# Variants of a minibinder against the IST1-like protein from Linum

The target is the IST1-like protein from Linum: MMLTSVAKVPARSSSSSRGKFEAMIGFFRGGGGWRNGSTCERAVTELQNRLRNLKKEREKRVQDRTGRIARFVDAGDVGAAFVAAEQIVREENAIRILELLYHSCEIVVANLTYIRGHSDCPREINKAVSTLAFAAPRCPDLLELWILRQLFFERYGEFYDVAAADAELEGFRGSCVDSEVARRLESRHARVPYPTTLAKVCAILHKDVGARDEELVPLDPEDLQQ

The starting binder is: MKTVEEIVEEFEEKVKELGKEAEELGISKEKFAEKYFFAIADAKNMVVDAVEASNKGKDEKDDEIYKALLKLAAIVMEGVMQ

Folding the sequences together gives this model.
């Protein structure tokens, strides 16, 4: 058995109001309904801070490498330019992953009161939660994702019941996950196609030429293969 | 009742045992992650129970729980990545 049970929201402590019941109790139990709700809130906000900072660092690396490509080409070191461009493409993919995970965090934050007070998982929340849980083993440096994965399992349980029924854990997480996040994470180690790297070099050179008061010349990939 | 420190230490030993088992069976770390997941869940529940039983204030309890969960996560990541 992969799941023990979906966590139950305990009744609000007012004994005289106990008969008033589920719908109202769920709505009025903001911070008190889910025993780990405070931990979930902290983990999500810490993750947002981490994602923001990581994005800034990767953007800096992209800027630095972009500045070097024109110099590599001018020096006749086309090989170094292509290596740098490939690294830029990989960094840009990583930045997009960080942006998409940040968006999932925003959805969780915007719905924290609902998550704490209700045991059901509406579609938008489910997509965000499933995406964060999917990312956890694929982004080991983001420890907050592992915390969130455990907390969401406790809160919503069904993520692992569905995977167990399908006989593949990956299938469960893949069915609810943001498809762009899944695609970018699954391909993050793949070889960058040559046409993509060439297009990156050409785009950078076109902008650099414009910044140096240049003659506009249509880029020809073969002119850049030296 | 076990202290948070004792729970974390026992969890670390459990992760080492699971790592040795994966090596002996030739099982990929990704496929073995399910066993780590259940070990984390048990340790998390024990941590929460231990902290909630203490005489500390709510903010101090919340902070202690979060920090302990970070330690559990770090232990798993080190065990999986070694």
């Amino acid at each position: 058995m992969m799941l023990t049970s979906v966590a139950k929201v305990p009744a609000r402590s007012s004994s005289s109001s106990r008969g008033k019941f589920e719908a109202m109790i769920g709505f009025f139990r903001g911070g008190g309904g889910w025993r780990n709700g405070s931990t979930c809130e902290r983990a999500v906000t810490e993750l947002q801070n981490r994602l923001r900072n990581l994005k800034k660092e990767r953007e800096k690396r992209v800027q630095d490498r972009t500045g070097r490509i024109a110099r590599f080409v001018d020096a006749g070191d086309v090989g170094a330019a292509f290596v740098a461009a490939e690294q830029i493409v990989r960094e840009e993919n990583a930045i997009r992953i960080l942006e998409l995970l940040y968006h999932s965090c925003e959805i969780v934050v915007a719905n924290l009161t609902y998550i704490r007070g209700h045991s059901d998982c509406p579609r938008e929340i489910n997509k965000a939660v499933s995406t964060l849980a999917f990312a956890a083993p694929r982004c080991p440096d983001l420890l907050e994702l592992w915390i969130l994965r455990q907390l969401f399992f406790e809160r919503y349980g069904e993520f692992y019941d569905v995977a167990a029924a399908d006989a593949e854990l990956e299938g469960f997480r893949g069915s609810c996950v943001d498809s762009e996040v899944a695609r970018r994470l699954e391909s993050r180690h793949a070889r960058v196609p040559y046409p993509t790297t060439l297009a990156k070099v050409c785009a950078i050179l076109h902008k650099d030429v414009g910044a140096r008061d240049e003659e506009l010349v249509p880029l020809d990939p073969e002119d850049l293969q030296q | 009742m076990k202290t948070v420190e004792e729970i974390v230490e026992e969890f670390e030993e459990k992760v080492k045992e699971l790592g040795k088992e994966a090596e002996e069976l030739g099982i990929s770390k990704e496929k073995f992650a399910e066993k780590y997941f259940f070990a984390i869940a048990d340790a998390k529940n024990m941590v929460v129970d231990a902290v909630e039983a203490s005489n500390k204030g709510k903010d101090e309890k919340d902070d202690e729980i979060y920090k302990a969960l970070l330690k559990l996560a770090a232990i798993v990541m080190e065990g999986v990545m070694q």

None of these binders has been made or assayed; their structures and binding effects are all predictions.

## p.Phe37Gln/p.Tyr66Asn

Two of the binder's aromatics become amides. In the starting design, our initial reference, Phe37 on helix 2 lies against target Arg149, Gln150 and Phe153, and Tyr66 on helix 3 against target Arg42, Ala43, Glu46 and Ile147.

This candidate is expected to be a far weaker binder, and it cannot be placed reliably on the target. Lost aromatic packing is the likely cause, though the two mutations cannot be separated here.

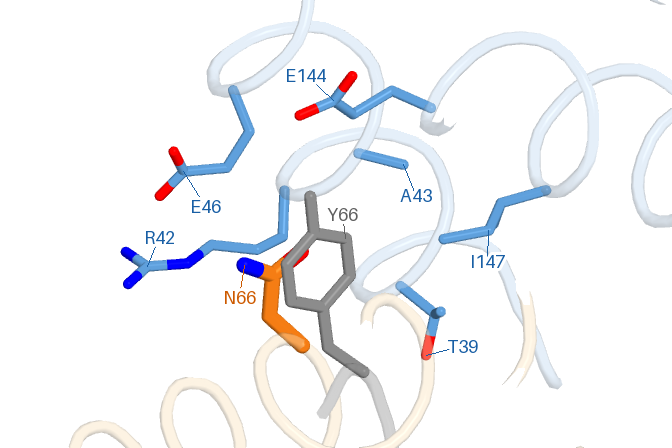
Binder p.Tyr66Asn, with the old side chain gray, the new one orange, and target residues including Arg42, Glu46 and Ile147 blue. Throughout, dashed lines are the polar contacts of just the one model drawn; the text follows the consensus of the predictions, so the two can differ.

## p.Tyr66Val

Binder Tyr66, which spans the target helices bearing Arg42 and Ile147, now changes alone. Valine is predicted to impair binding severely, and no convincing complex emerges. Hydrophobicity alone seems insufficient; the site probably needs the ring's reach and breadth.

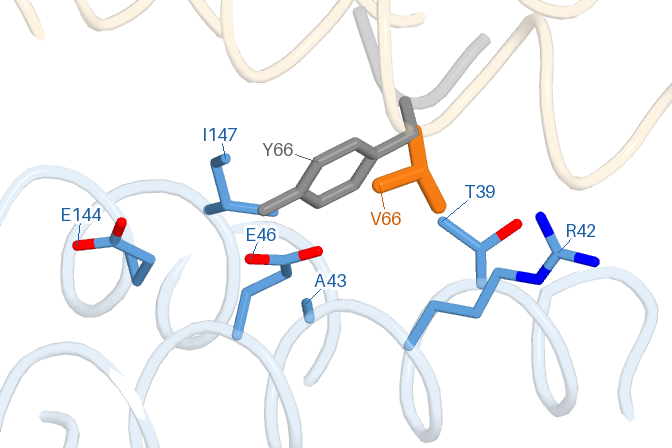
Binder p.Tyr66Val beside target Arg42, Ala43, Glu46 and Ile147.

## p.Val48Ile/p.Tyr66Val

The same replacement of Tyr66 is paired with an extra carbon at binder Val48, which rests on target Arg35 from helix 2. The pair is predicted to destabilize the complex greatly. The binding mode is again uncertain, so isoleucine apparently cannot make up for the missing ring.

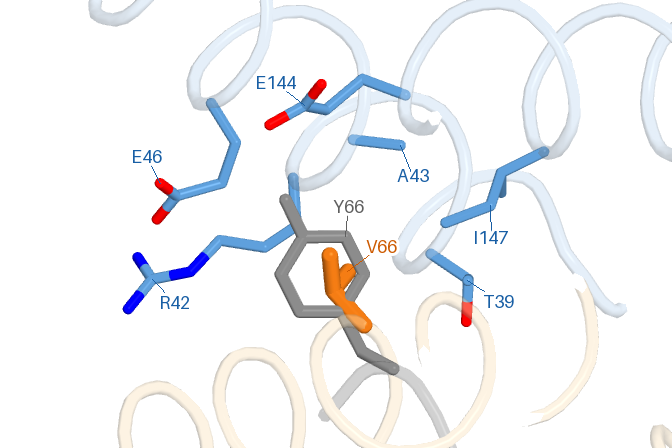
Binder p.Tyr66Val amid target Thr39, Arg42, Glu144 and Ile147.

## p.Glu52Arg

This mutation reverses the charge of binder Glu52, a helix 2 salt-bridge partner of target Arg35. Predicted binding is essentially unchanged, and the reference stays.

Arg52 sits near the like charge of target Arg35 but hydrogen-bonds to its backbone, while binder Asp62 gains a hydrogen bond to target Ser38. These may offset the lost bridge.

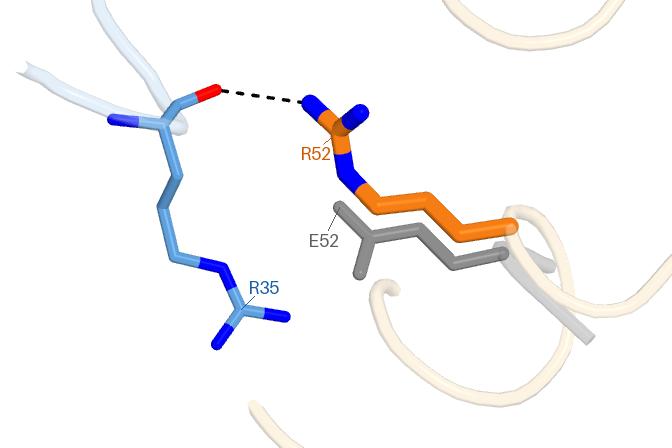
Binder p.Glu52Arg next to target Arg35.

## p.Phe37Arg/p.Asp49Glu/p.Asp63Ile/p.Ala73Met

Along with Phe37, this candidate alters binder Asp49 and Asp63, which form salt bridges with target Arg35 and Arg42 respectively, and Ala73, which touches target Leu143.

A much weaker binder is expected, with no trustworthy placement. Losing the ring, losing the bridge to Arg42 and crowding position 73 could each contribute.

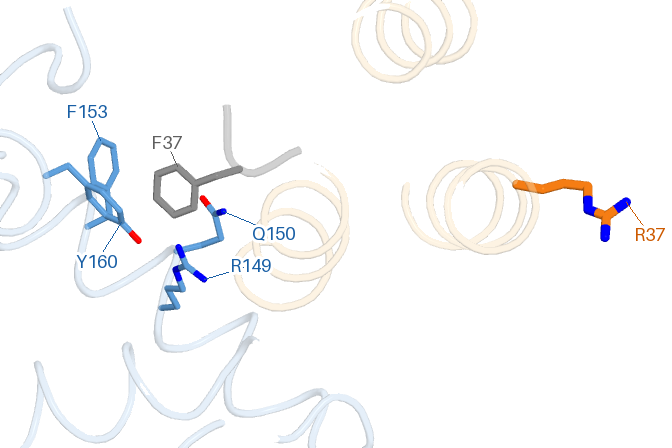
Binder p.Phe37Arg, overlaid on the reference pose, with target Arg149, Gln150 and Phe153.

## p.Asp49Glu/p.Lys67Glu

Binder Asp49, paired with target Arg35, is lengthened, and Lys67 on helix 3, which has no lasting target contact, turns acidic. Together they are predicted to impair binding.

Glu67 gains a salt bridge to target Arg42, but Glu49 leaves Arg35 for target Met1. Binder Val48 also loses Arg35, and Tyr66 loses target Glu46. The new bridge apparently does not repay these losses.

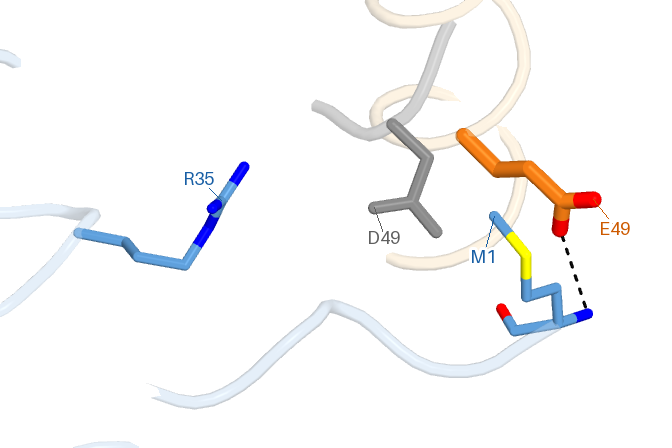
Binder p.Asp49Glu with target Met1 and Arg35.

## p.Met77Tyr

Binder Met77, on helix 3, nestles against target Pro140, Leu143 and Trp146. With tyrosine there, the candidate is expected to be a stronger binder, and it becomes the reference.

Tyr77 keeps Pro140 and Leu143 and trades Trp146 for target Asp141. The rigid ring may cover this edge of the hydrophobic patch better.

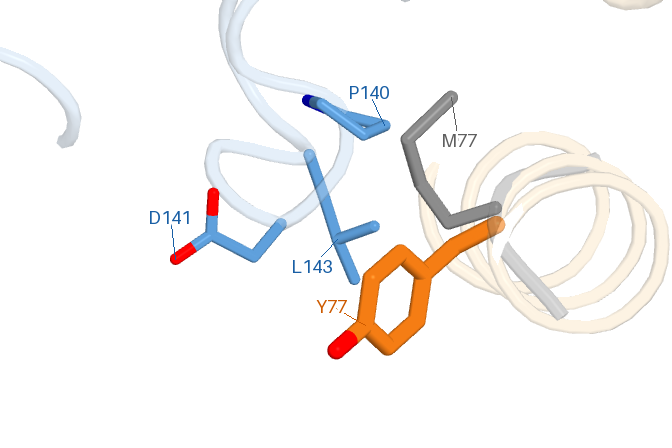
Binder p.Met77Tyr with target Pro140, Asp141 and Leu143, the old binder overlaid on the new pose.

## p.Asp42Lys/p.Met46Glu/p.Val48Thr/p.Tyr77Met

Binder Asp42 and Met46, on helix 2 without persistent target contacts, change charge. Val48, on target Arg35, becomes polar, and Tyr77, by target Pro140, reverts. The set is predicted to destabilize the complex markedly.

Thr48 still meets Arg35 and Met77 regains its earlier partners, but the binder shifts: its Phe37, Lys44 and Ala73 lose their packing against target Arg149, Gln150 and Leu143 respectively. The helix 2 mutations may add to the cost of the reversion.

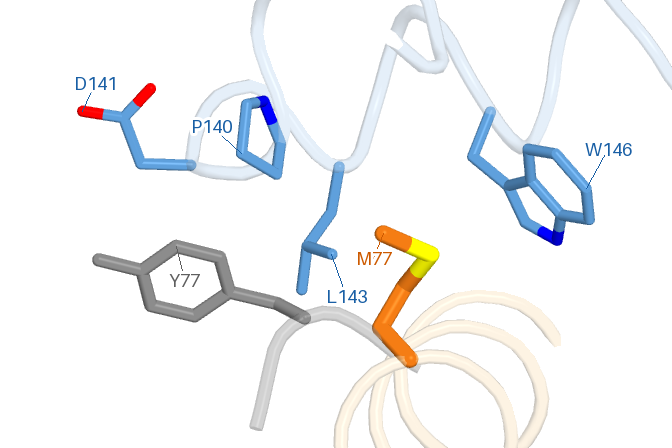
Binder p.Tyr77Met with target Pro140, Asp141, Leu143 and Trp146.

## p.Phe37Trp/p.Asp42Leu

Binder Phe37, against target Arg149, Gln150 and Phe153, gets a larger ring, while the noncontacting Asp42 becomes hydrophobic. This is predicted to impair binding heavily, leaving no dependable pose. Tryptophan may be too bulky for the site, although Leu42 could share the blame.

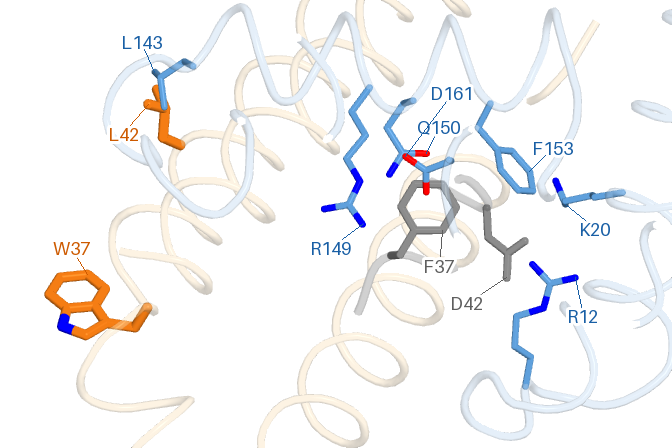
Binder p.Phe37Trp/p.Asp42Leu, overlaid on the reference pose, with target residues including Arg149, Gln150 and Phe153.

## p.Phe38Arg/p.Asp42Glu/p.Val48Trp/p.Val76Met

In the reference, binder Phe38 grazes target Phe153, Asp42 has no regular partner, Val48 meets target Arg35, and Val76 on helix 3 meets target Trp146. Replacing all four is expected to give a far weaker binder.

Trp48 and Met76 keep those partners, while Arg38 finds none. The binder moves, gaining some packing but parting its Ala73 from target Leu143 and its Tyr77 from target Asp141. The added bulk perhaps forces a poorer seating.

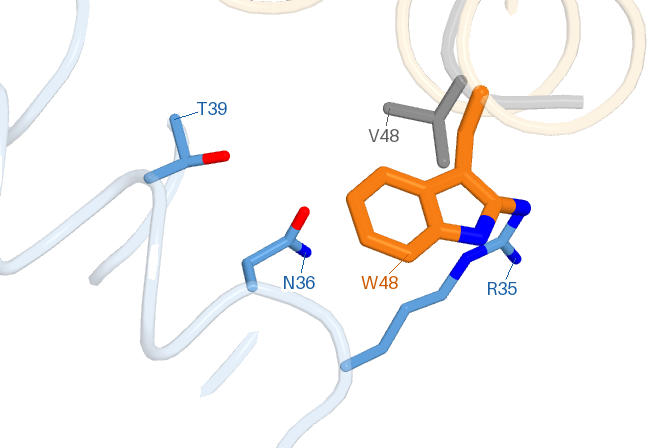
Binder p.Val48Trp with target Arg35, Asn36 and Thr39.

## p.Phe32Ala/p.Glu34Lys/p.Lys44Leu/p.Val76Glu

On binder helix 2, Phe32 has no stable target contact, Glu34 skims target Arg149 and Ala165, and Lys44 lies along target Gln150 and bridges to Glu154. Binder Val76 touches target Trp146. Mutating them is predicted to destabilize the complex substantially.

Leu44 only brushes target Asn36 and Leu151, as Lys34 does target Asp161. Glu76 keeps Trp146, but the pose changes and binder Ala73 and Tyr77 both lose target Leu143. That loss and the broken salt bridge are plausible causes.

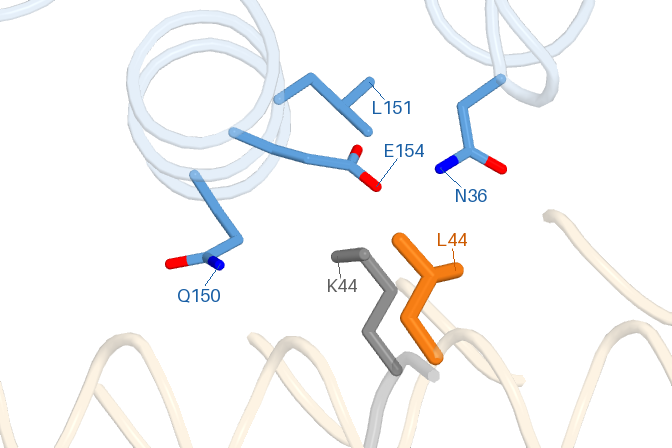
Binder p.Lys44Leu with target Asn36, Gln150, Leu151 and Glu154.

## p.Glu34Asp/p.Lys58Tyr/p.Ile65Asn/p.Tyr66Arg

Binder Glu34, Lys58 and Ile65 make glancing contacts near target Arg149, Ser38 and Thr39 respectively, whereas Tyr66 is well packed. The candidate is expected to bind much more weakly and has no clear docking position. Given the valine result, losing Tyr66 could be explanation enough.

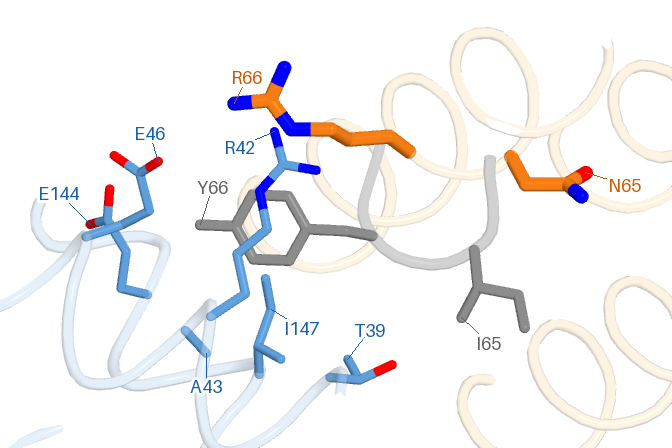
Binder p.Ile65Asn/p.Tyr66Arg, overlaid on the reference pose, with target Thr39, Arg42, Glu46 and Ile147.

## p.Phe38Leu/p.Tyr66Arg

Arginine again replaces binder Tyr66, now with leucine at Phe38, on the fringe of target Phe153. The prediction is severely impaired binding, with no credible pose. Arginine could in principle pair with target Glu46, but it lacks the ring and would probably sit near the positive target Arg42.

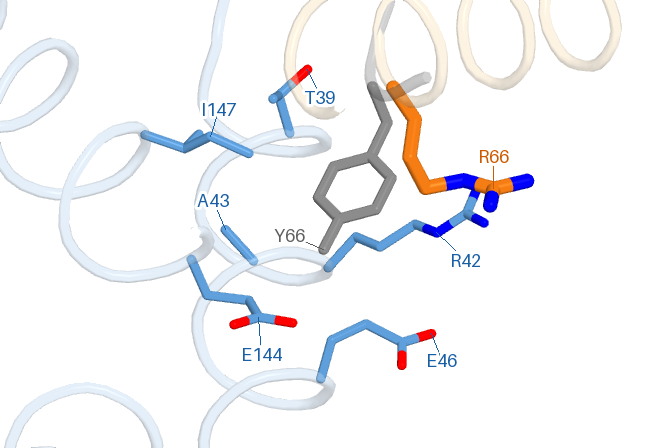
Binder p.Tyr66Arg, overlaid on the reference pose, with target Arg42, Glu46 and Glu144.

## p.Phe11Ala/p.Phe32Ala

Binder Phe11 on helix 1 and Phe32 on helix 2 are cut back to alanine; neither holds a contact with the target. The pair is predicted to stabilize the complex greatly, and this candidate, still carrying Tyr77, becomes the reference.

Neither alanine engages the target. Binder Phe37 gains target Trp146, while Lys44 loses its bridge to target Glu154. These contacts do not explain so large a gain; the binder's helices may settle differently against each other.

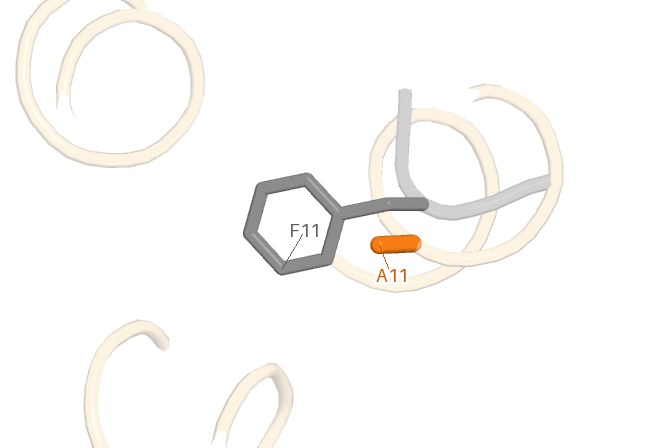
Binder p.Phe11Ala, with no target residue near enough to draw.

## p.Val48Ser/p.Leu70Lys

Two hydrophobic binder residues turn polar: Val48, on target Arg35, and Leu70 of helix 3, on target Leu143 and Ile147. A far weaker binder is expected.

Lys70 keeps Ile147 and forms salt bridges with target Glu46 and Glu144, but gives up Leu143, and Ser48 hardly reaches Arg35. The ion pairs probably fail to cover the lost packing and the cost of desolvating a lysine.

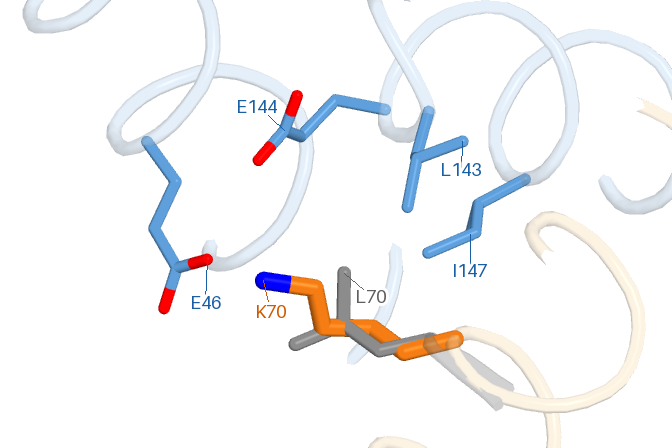
Binder p.Leu70Lys with target Glu46, Leu143, Glu144 and Ile147.

## p.Ala73Trp

Binder Ala73 now sits against target Leu143 and Trp146. Tryptophan here is predicted to impair binding sharply.

The indole contacts target Trp146 and Ile147, but binder Phe37 loses target Arg149 and its backbone hydrogen bond to Gln150, and binder Val80 loses target Pro140. The large ring likely wedges the surfaces apart.

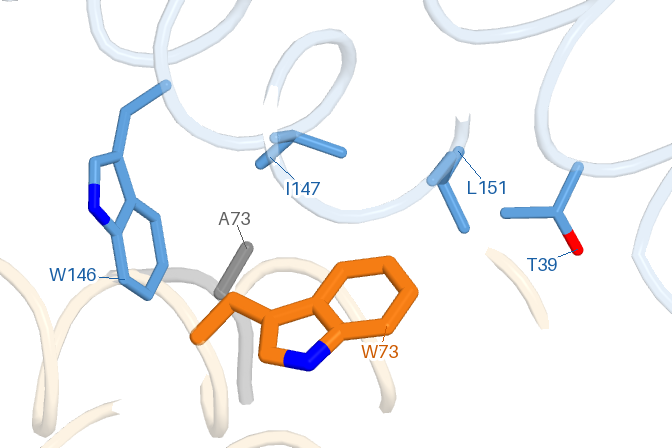
Binder p.Ala73Trp with target Trp146, Ile147 and Leu151, the old binder overlaid on the new pose.

## p.Asn45Asp/p.Val48Ile/p.Val76Glu/p.Tyr77Met

Binder Asn45 on helix 2 has no consistent partner, Val48 touches target Arg35, Val76 touches target Trp146, and Tyr77 covers target Pro140, Asp141 and Leu143. The combination is predicted to improve binding and becomes the reference.

In a shifted pose, Glu76 keeps Trp146 and adds a salt bridge to target Arg149 and a hydrogen bond to Gln150. Met77 returns to Trp146, and Ile48 only skims target Arg35 and Asn36. Binder Lys44 recovers its bridge to target Glu154, although Asp45 brings a like charge near that glutamate.

Glu76 is a tempting explanation, but no candidate isolates it, and it also appeared in a combination predicted to be much weaker.

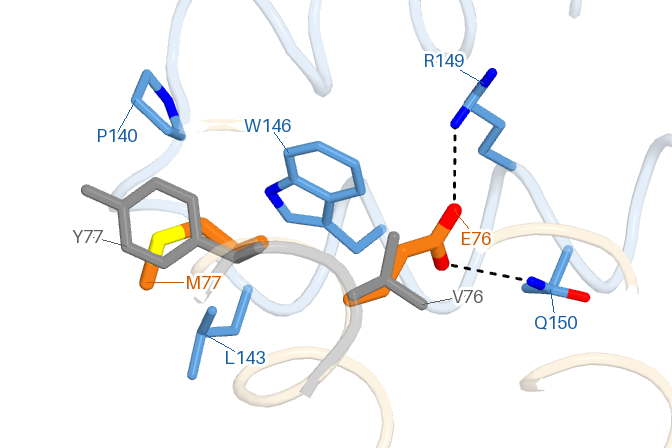
Binder p.Val76Glu/p.Tyr77Met with target Pro140, Leu143, Trp146, Arg149 and Gln150, the old binder overlaid on the new pose.

## What the predictions favor

The best design overall carries p.Phe11Ala/p.Phe32Ala/p.Asn45Asp/p.Val48Ile/p.Val76Glu. Its interface is modelled with confidence, and it is expected to be a far stronger binder than the start.

Its sequence is: MKTVEEIVEEAEEKVKELGKEAEELGISKEKAAEKYFFAIADAKDMVIDAVEASNKGKDEKDDEIYKALLKLAAIEMEGVMQ

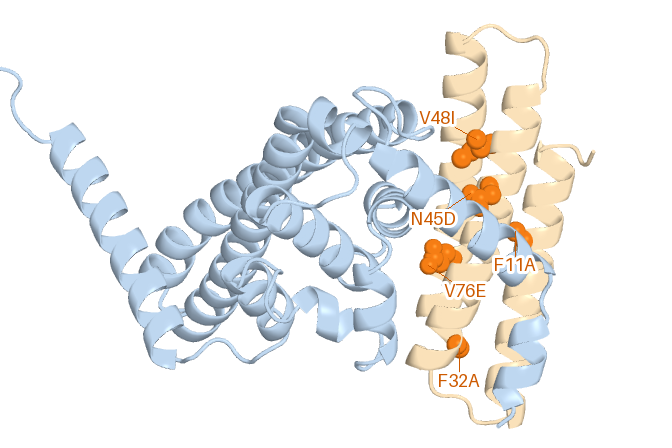
The final complex, with the target pale blue, the binder pale orange and side chains that differ from the start as orange spheres.

The predictions favor two aromatic anchors on the binder: Tyr66 across target Arg42, Ala43, Glu46 and Ile147, and Phe37 against target Arg149, Gln150 and Phe153. The case for Tyr66 is firmer, since Phe37 never changes alone.

The target's hydrophobic patch of Pro140, Leu143, Trp146 and Ile147 appears to suit leucine at binder position 70, a small residue at 73, and methionine or tyrosine at 77, with tyrosine ahead in the only direct comparison.

Around this core, the best model pairs binder Asp49 and Glu52 with target Arg35, Asp63 with Arg42, Glu76 with Arg149, and Lys44 with Glu154, though position 52 tolerates arginine. Away from the interface, alanines at binder positions 11 and 32 are favored as a pair.

The predictions argue against replacing either anchor, putting a bulky residue at position 73, or trading existing packing for new salt bridges.